# Reading a nanobody interface, mutation by mutation

The starting design is a 120-residue nanobody with no reliably predicted position on its target, a LexA repressor DNA-binding domain-containing protein from Bacillus infantis. Nothing here was measured in a laboratory: both the structures and the effects are computed predictions.

Target sequence: MDYYYDEDRKTREEQVEEKEQAVLDAIEKLTERMSYSPSVGEITSACQSIKSKSTTHAYLKRLQRKGFIDWEPHSMRTIKIIKSSSAD

Starting nanobody: QVQLQESGGGLVQPGGSLRLSCAASGSISLILEMGWYRQTPGNQRELVATIYISGVADYADSLKGRFTISRENAENTVYLQMNSLKPEDTAIYYCKYFVYTRNEPRGPYWGQGTQVTVSS

Folding the sequences together gives this model.
Amino acid sequence: MDYYYDEDRKTREEQVEEKEQAVLDAIEKLTERMSYSPSVGEITSACQSIKSKSTTHAYLKRLQRKGFIDWEPHSMRTIKIIKSSSAD
Amino acid sequence: QVQLQESGGGLVQPGGSLRLSCAASGSISLILEMGWYRQTPGNQRELVATIYISGVADYADSLKGRFTISRENAENTVYLQMNSLKPEDTAIYYCKYFVYTRNEPRGPYWGQGTQVTVSS
Repeated sequence: MDYYYDEDRKTREEQVEEKEQAVLDAIEKLTERMSYSPSVGEITSACQSIKSKSTTHAYLKRLQRKGFIDWEPHSMRTIKIIKSSSAD
Repeated sequence: QVQLQESGGGLVQPGGSLRLSCAASGSISLILEMGWYRQTPGNQRELVATIYISGVADYADSLKGRFTISRENAENTVYLQMNSLKPEDTAIYYCKYFVYTRNEPRGPYWGQGTQVTVSS
């Protein structure tokens, strides 16, 4: 059981959600700009709030568990955002 | 844009049950996450339950077993079944959605809240 350190600050869940959104935003913007899926390293470089590829990798696994993305972790350039129905 | 409409709050005796619902409408292409938070005066909102597009659900540890979240994809509606209610469950309950809106803010979108009061 974890305790919050300050009731007037963002919860741990809110902080995680912000980083998840940053990762999704990076994937979307990089994919659009490059016309192919970004690498974990490219996503890390695009996210101001994430300092390491291992942290980015952990968020990608979280996003996959939630169904927000699909990817093959050991293959480069396989990350895809789950979109509205027929567009996937 | 997404608009949220909550219902199902009210006054209930300890041990009772309530079912909250929240319907989303507007220009929605994909709903990634639907959830419920609650807030008492002087405190931050706390997670109650959330359900993701995958069907995976997360619950606050203290509430697991008494509350069940579910979603109705065809109607963009999330439900919270609250059983065995206790006075400490008294709070304003807010629904929250995250949506996919390509290159636009994904949320969070919040409802206006519905009061749940558990009192004898």

Numbering runs sequentially along each chain and follows no antibody scheme. Each variant is built on the running best and compared with it. Mutations are always in the nanobody.

## The CDR loops and the target helices

The first variant combines Ser29Asp in CDR1 with Val56Ala in CDR2, and predicted affinity rises. The nanobody now has a defined placement, with Ala56 against target Arg65, while Asp29 makes no lasting contact. The smaller side chain may let CDR2 approach more closely, but neither mutation is tested alone. Both are carried forward.

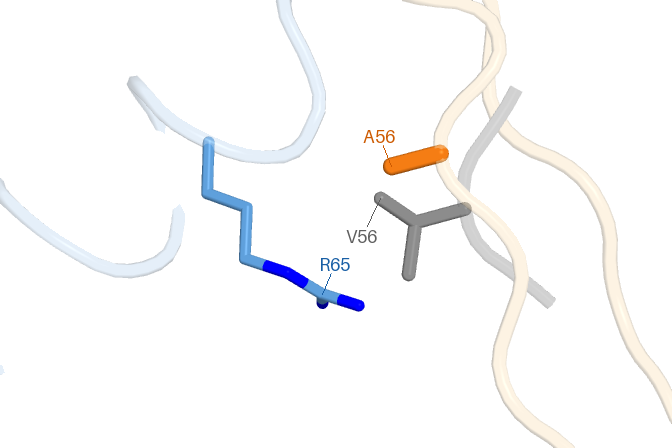
Val56Ala is shown beside target Arg65, with the old side chain gray, the new one orange and target residues blue. In every panel, a dashed line is a polar contact in that particular model; the discussion ignores those that don't recur across predictions.

Ala56Val with Arg106Lys has a strongly negative predicted effect, and the placement becomes uncertain again. In the running best, CDR3's Arg106 forms salt bridges with target Asp25 and Glu28, lies against Leu24 and hydrogen bonds to the Gln21 backbone. Lysine keeps the charge but lacks arginine's broad guanidinium group. That difference, the returning valine or both could be responsible.

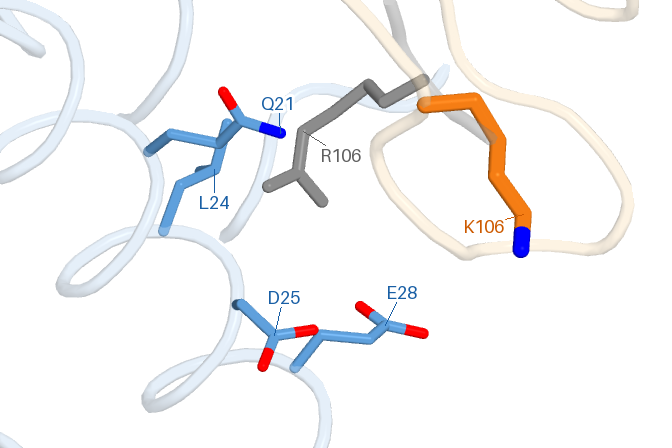
Arg106Lys is shown with target Gln21, Leu24, Asp25 and Glu28.

With Pro108Phe in CDR3, the modelled interaction gets stronger. Proline has no stable contact, whereas phenylalanine rests against target Glu17 and Gln21, about a helical turn apart. Even polar side chains have hydrocarbon stems, which the ring probably covers. Phe108 joins the running best.

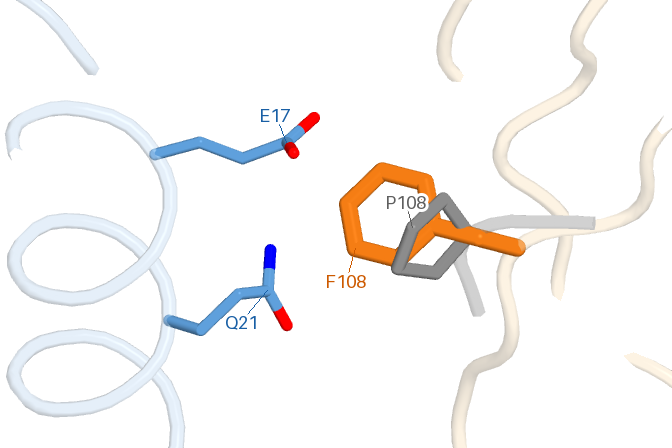
Pro108Phe is shown beside target Glu17 and Gln21.

Arg106Leu sends predicted affinity sharply down. Leucine preserves the packing on target Leu24 but gives up the salt bridges to Asp25 and Glu28. Hydrophobic contact alone appears insufficient beside this acidic patch.

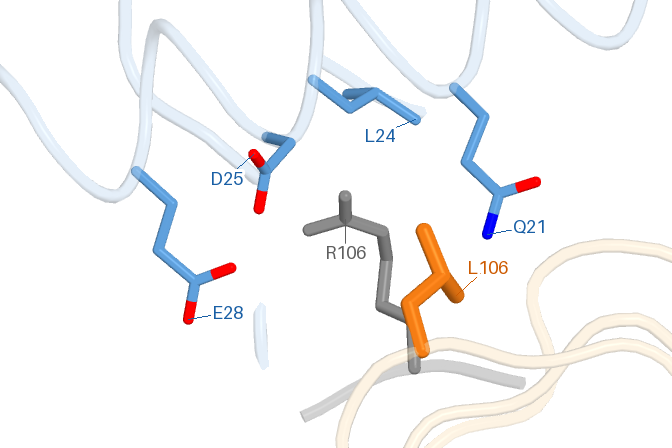
Arg106Leu is shown with target Gln21, Leu24, Asp25 and Glu28.

Pairing Ser54Ile with Arg106Tyr makes the modelled interaction much weaker. CDR2's Ser54 hydrogen bonds to the backbone of target Arg65 and Lys66; isoleucine, which has no hydroxyl, only packs on Gly67. Tyr106 touches Leu24 and Asp25 and hydrogen bonds to Glu28 through its side chain and to Gln21 and Asp25 through its backbone, but it forms no salt bridges. Either substitution could account for the drop.

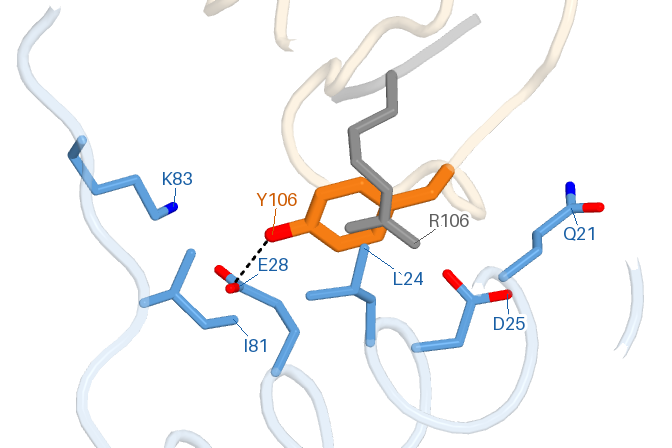
Arg106Tyr is shown among target Gln21, Leu24, Asp25, Glu28, Ile81 and Lys83.

## The target loops and their neighbours

For Leu32Phe with Tyr52Glu, the predicted effect is strongly negative, and no dependable placement remains. Nanobody Leu32 and Tyr52 both rest on target Phe68, and Tyr52 also lies along Lys66. A ring at 32 may crowd this patch, while glutamate at 52 puts charge where an aromatic surface was.

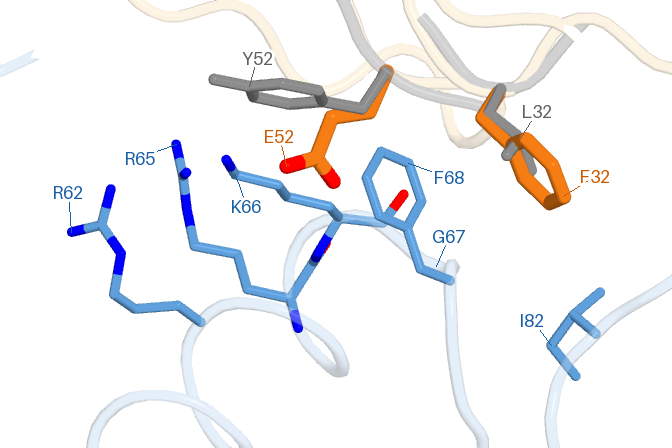
Tyr52Glu and Leu32Phe are laid onto the earlier design's pose, near target Arg65, Lys66, Gly67, Phe68 and Ile82.

Predicted affinity rises with Ala57Ile and Val99Gly. Residue 57 keeps its backbone hydrogen bond to target Arg65, and residue 99 has no persistent contact before or after. Elsewhere, nanobody Asp29 gains packing and a hydrogen bond with target Ser84, Tyr100 bonds to the Ile82 backbone, and Leu30 loosens from Lys83 through Ser85. This suggests an indirect adjustment of the loops, with the credit unassigned. Both mutations stay.

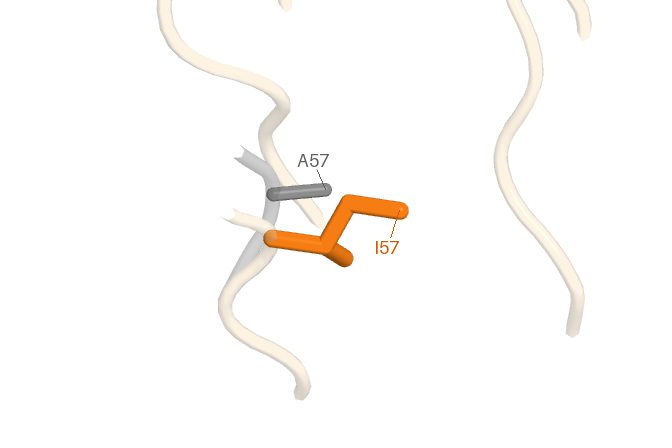
Ala57Ile is shown with no target residue close enough to be drawn.

Under Arg106Asn, the modelled interaction weakens greatly. The short, neutral asparagine only grazes target Glu28, and the salt bridges to Asp25 and Glu28 disappear. Nanobody Phe108 also leaves target Glu17, although Tyr37 gains a hydrogen bond there. Polarity seems a poor substitute for arginine's reach and charge.

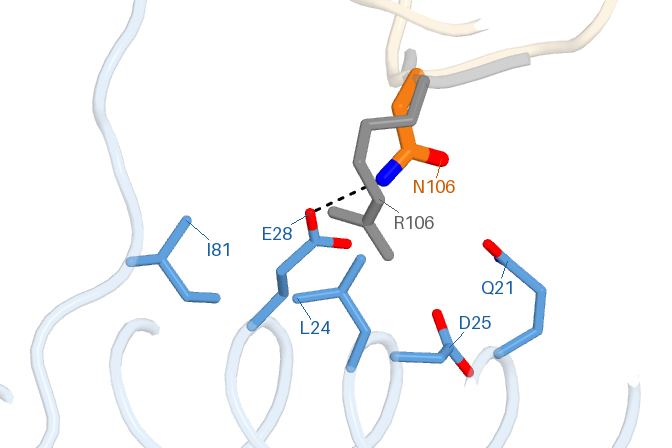
Arg106Asn is shown with target Gln21, Leu24, Asp25, Glu28 and Ile81.

Asp58Gly with Phe108Val brings a steep fall in predicted affinity. Glycine removes the salt bridge to target Arg65, which also loses its contacts with nanobody Ala56 and Ile57. Valine fails to maintain the ring's packing on target Glu17 and Gln21. Separate parts of the interface suffer together, so their shares of the loss are unknown.

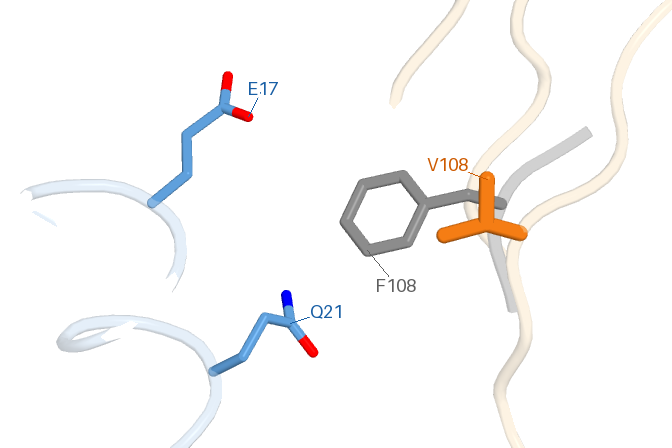
Phe108Val is shown beside target Glu17 and Gln21.

The predicted effect of Asp29Arg with Ala56Met is negative. Arg29 merely brushes target Lys83 and Ser84, losing aspartate's hydrogen bond to Ser84 and bringing positive charge near a lysine. Met56 still touches target Arg65, but nanobody Ile57 and Asp58 lose their bonds to it, perhaps because methionine needs more room.

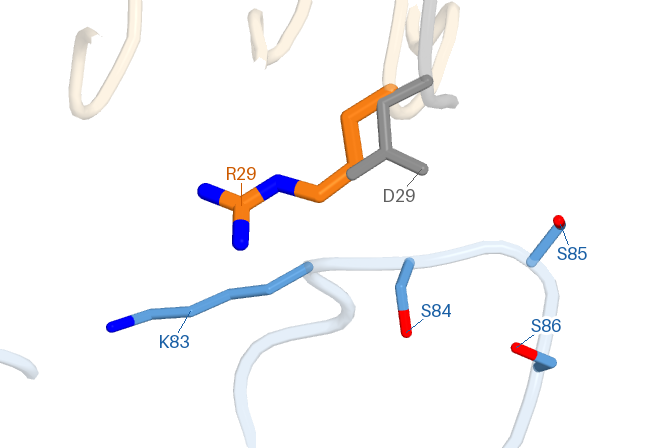
Asp29Arg is shown near target Lys83, Ser84, Ser85 and Ser86.

Leu32Val and Asp58Thr together leave the modelled interaction far weaker and the placement unresolved. Leu32 spans target Phe68 and Ile82, a reach that valine may lack. Neutral threonine cannot reproduce Asp58's salt bridge to target Arg65. Either change could unsettle the complex.

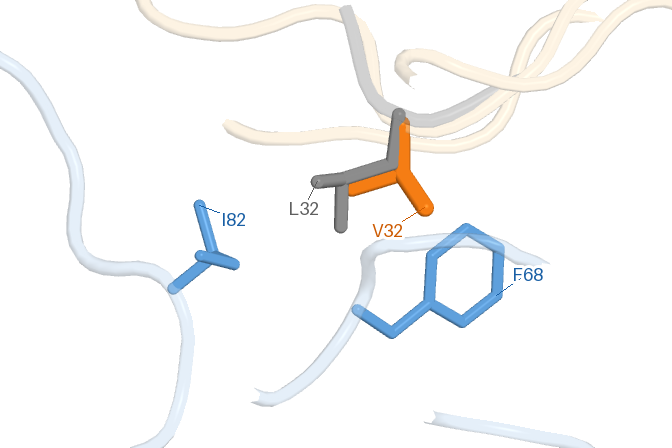
Leu32Val is laid onto the earlier design's pose beside target Phe68 and Ile82.

With Leu30Phe and Phe108Pro, predicted affinity falls a long way. Phe30 packs against target Ile82, Lys83 and Ser84, which leucine only skims, but nanobody Asp29 loses its hold on Ser84. Pro108 leaves target Glu17 and scarcely reaches Gln21. Undoing the earlier gain at 108 probably contributes, and the added packing at 30 does not rescue the pair.

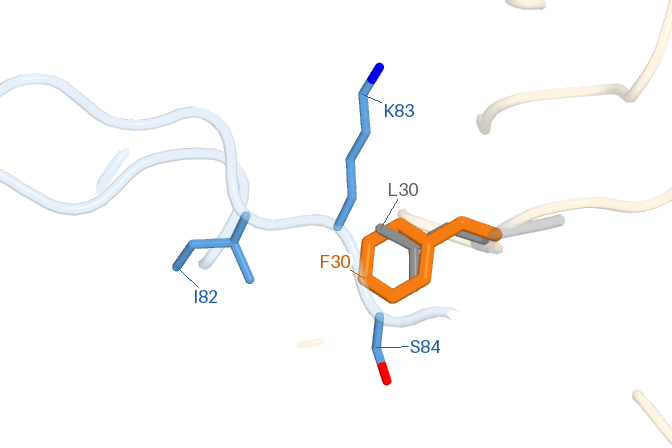
Leu30Phe is shown near target Ile82, Lys83 and Ser84, with the old binder laid onto the new pose.

Leu30Ile with Tyr52Trp also has a large negative predicted effect. Ile30 settles against target Lys83 and Ser84, and Trp52 keeps tyrosine's partners, Lys66 and Phe68. However, the hydrogen bonds from nanobody Ile57 to target Arg65 and from Tyr100 to the Ile82 backbone are lost. The new shapes may displace their neighbours even while making contacts themselves.

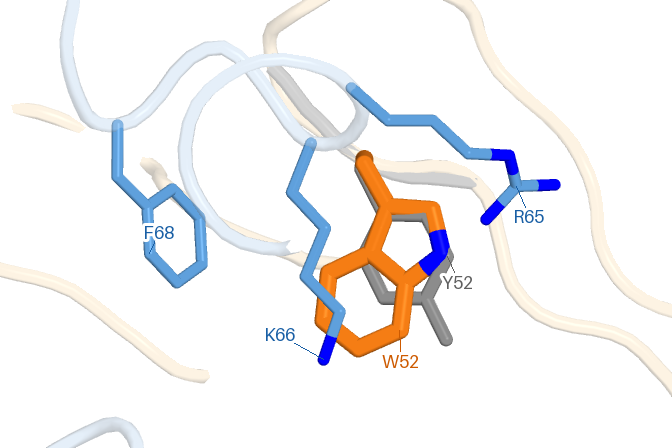
Tyr52Trp is shown near target Arg65, Lys66 and Phe68, with the old binder laid onto the new pose.

## CDR3 on the target surface

Tyr100Trp leaves predicted affinity about the same. Tryptophan preserves the hydrogen bond to the target Ile82 backbone and the packing on Lys83, but drops tyrosine's packing on Ile82 and Ser84. Either ring appears acceptable, and the running best keeps tyrosine.

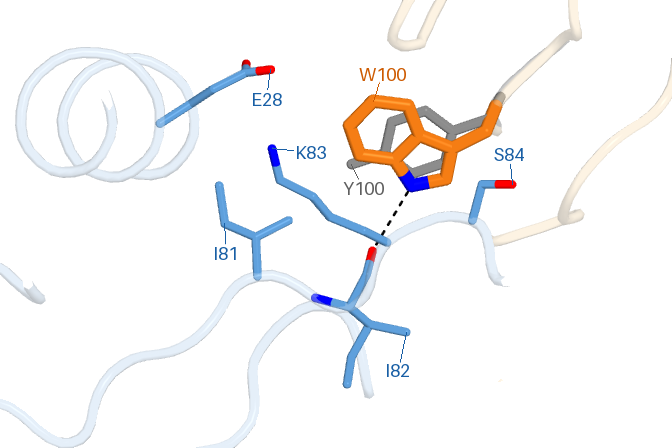
Tyr100Trp is shown with target Glu28, Ile81, Ile82, Lys83 and Ser84.

When Lys96Tyr accompanies Phe98Ile, the modelled interaction gets much weaker and the nanobody can no longer be placed reliably. Lys96 forms a salt bridge with target Glu17, while Phe98 lies against Gln21 and Phe68. The variant removes both a complementary charge and a broad ring, and either could matter.

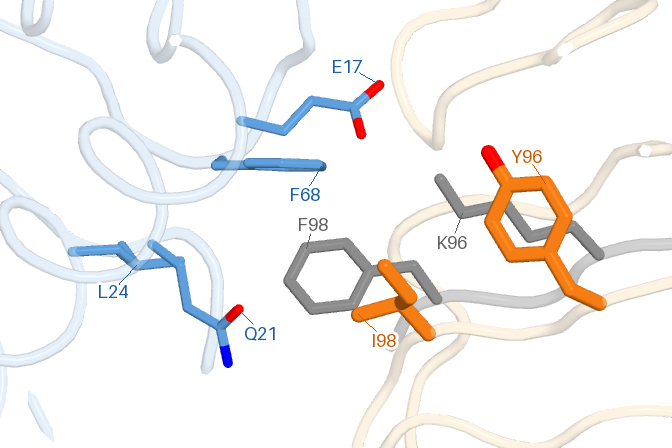
Phe98Ile and Lys96Tyr are shown with target Glu17, Gln21, Leu24 and Phe68.

Tyr100Trp combined with Glu104Gly has a positive predicted effect. Trp100 makes the same contacts as it does alone, and nanobody Leu30 now packs on target Ile82 and Lys83. Since tryptophan alone is neutral, the gain points to Gly104, at least alongside Trp100. Neither residue at 104 has a stable target contact, so the reason is uncertain: glycine may ease the loop's turn, or losing a negative charge may help near the acidic helix. Both mutations enter the running best.

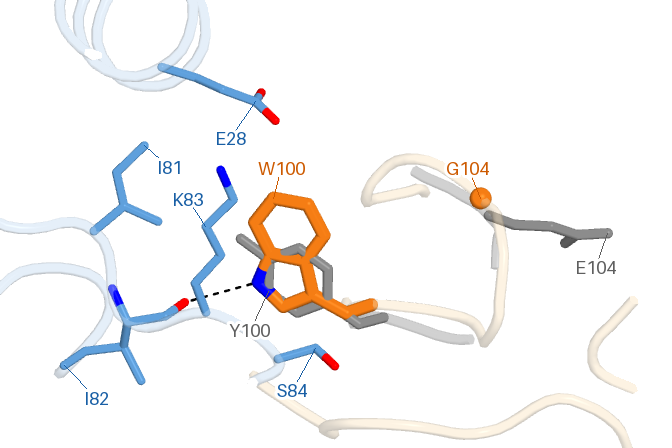
Tyr100Trp and Glu104Gly are shown with target Glu28, Ile81, Ile82, Lys83 and Ser84.

Asn103Asp makes essentially no difference to the modelled interaction. Asparagine only just reaches target Asp88, and aspartate has no lasting contact, so the position seems peripheral. The running best retains Asn103.

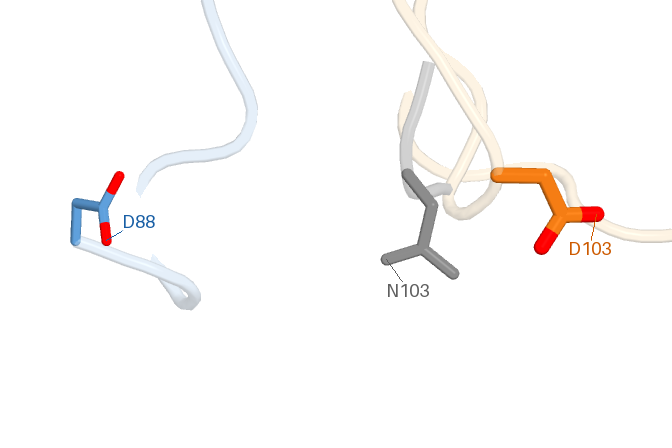
Asn103Asp is shown near target Asp88.

## CDR1 and CDR2 side chains

Predicted affinity drops sharply with Leu30Ile and Leu32His. Residue 30 shifts from target Ile82 and Lys83 to Lys83 and Ser84. His32 still touches Phe68 and gains a hydrogen bond to the Ile82 backbone, while nanobody Trp100 loses its own. Histidine may compete for that partner or be too polar for the patch, though Ile30 could also contribute.

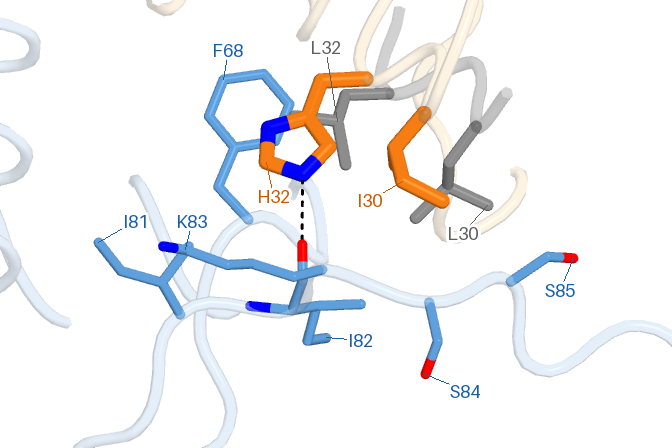
Leu30Ile and Leu32His are shown with target Phe68 and Ile81 through Ser85.

For Glu33Met with Asp58Trp, the predicted effect is strongly negative. Methionine removes a like-charge encounter with target Glu17 and lightly touches Phe68. Trp58 exchanges the Arg65 salt bridge for packing on target Glu13, and the nanobody shifts. Ala56 and Ile57 leave target Arg65, and Lys96 loses its salt bridge to Glu17. Any benefit from relieving repulsion is hidden in this combination.

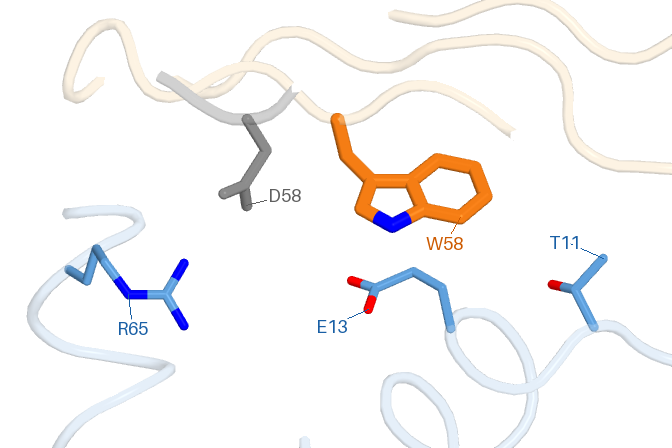
Asp58Trp is shown with target Thr11, Glu13 and Arg65.

## What the target wants

The overall best design carries Ser29Asp, Val56Ala, Ala57Ile, Val99Gly, Tyr100Trp, Glu104Gly and Pro108Phe. Its modelled interaction is far stronger than the starting design's, and its interface is predicted with confidence.

Final nanobody: QVQLQESGGGLVQPGGSLRLSCAASGSIDLILEMGWYRQTPGNQRELVATIYISGAIDYADSLKGRFTISRENAENTVYLQMNSLKPEDTAIYYCKYFGWTRNGPRGFYWGQGTQVTVSS

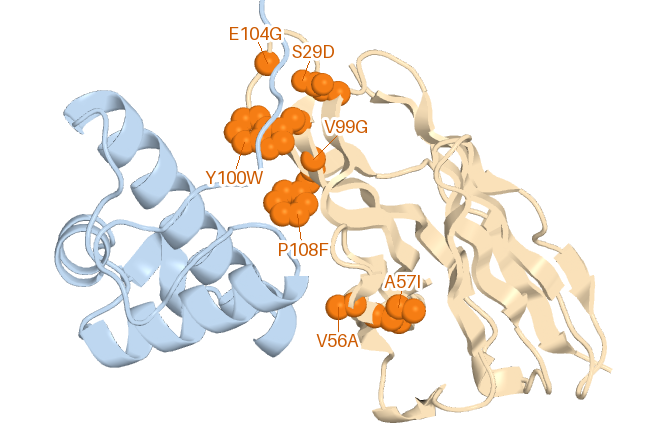
The whole final complex shows the target in pale blue and the nanobody in pale orange, with side chains that differ from the start as orange spheres.

Along the target's acidic helix, the predictions favor arginine at nanobody position 106, finally pairing with Glu28 and packing on Leu24, and phenylalanine at 108 over Glu17 and Gln21. These preferences have the clearest support, because single mutations test them.

The remaining picture rests largely on paired mutations and modelled contacts. It favors nanobody Lys96 opposite target Glu17, and Asp58 opposite target Arg65, with a small Ala56 and a hydrogen-bonding Ser54 nearby. Target Phe68 is covered by the hydrophobic and aromatic side chains of Leu32, Tyr52 and Phe98. Along target Ile82 through Ser84, the nanobody uses Asp29, Leu30 and either tyrosine or tryptophan at 100. Ile57, Gly99 and Gly104 accompany gains that appear indirect.

The predictions argue against removing the charge at 106 or 58, giving up the ring at 108, or changing the size and polarity of the side chains around target Phe68. They also warn against gaining a contact at the expense of a neighbour's hydrogen bond or salt bridge.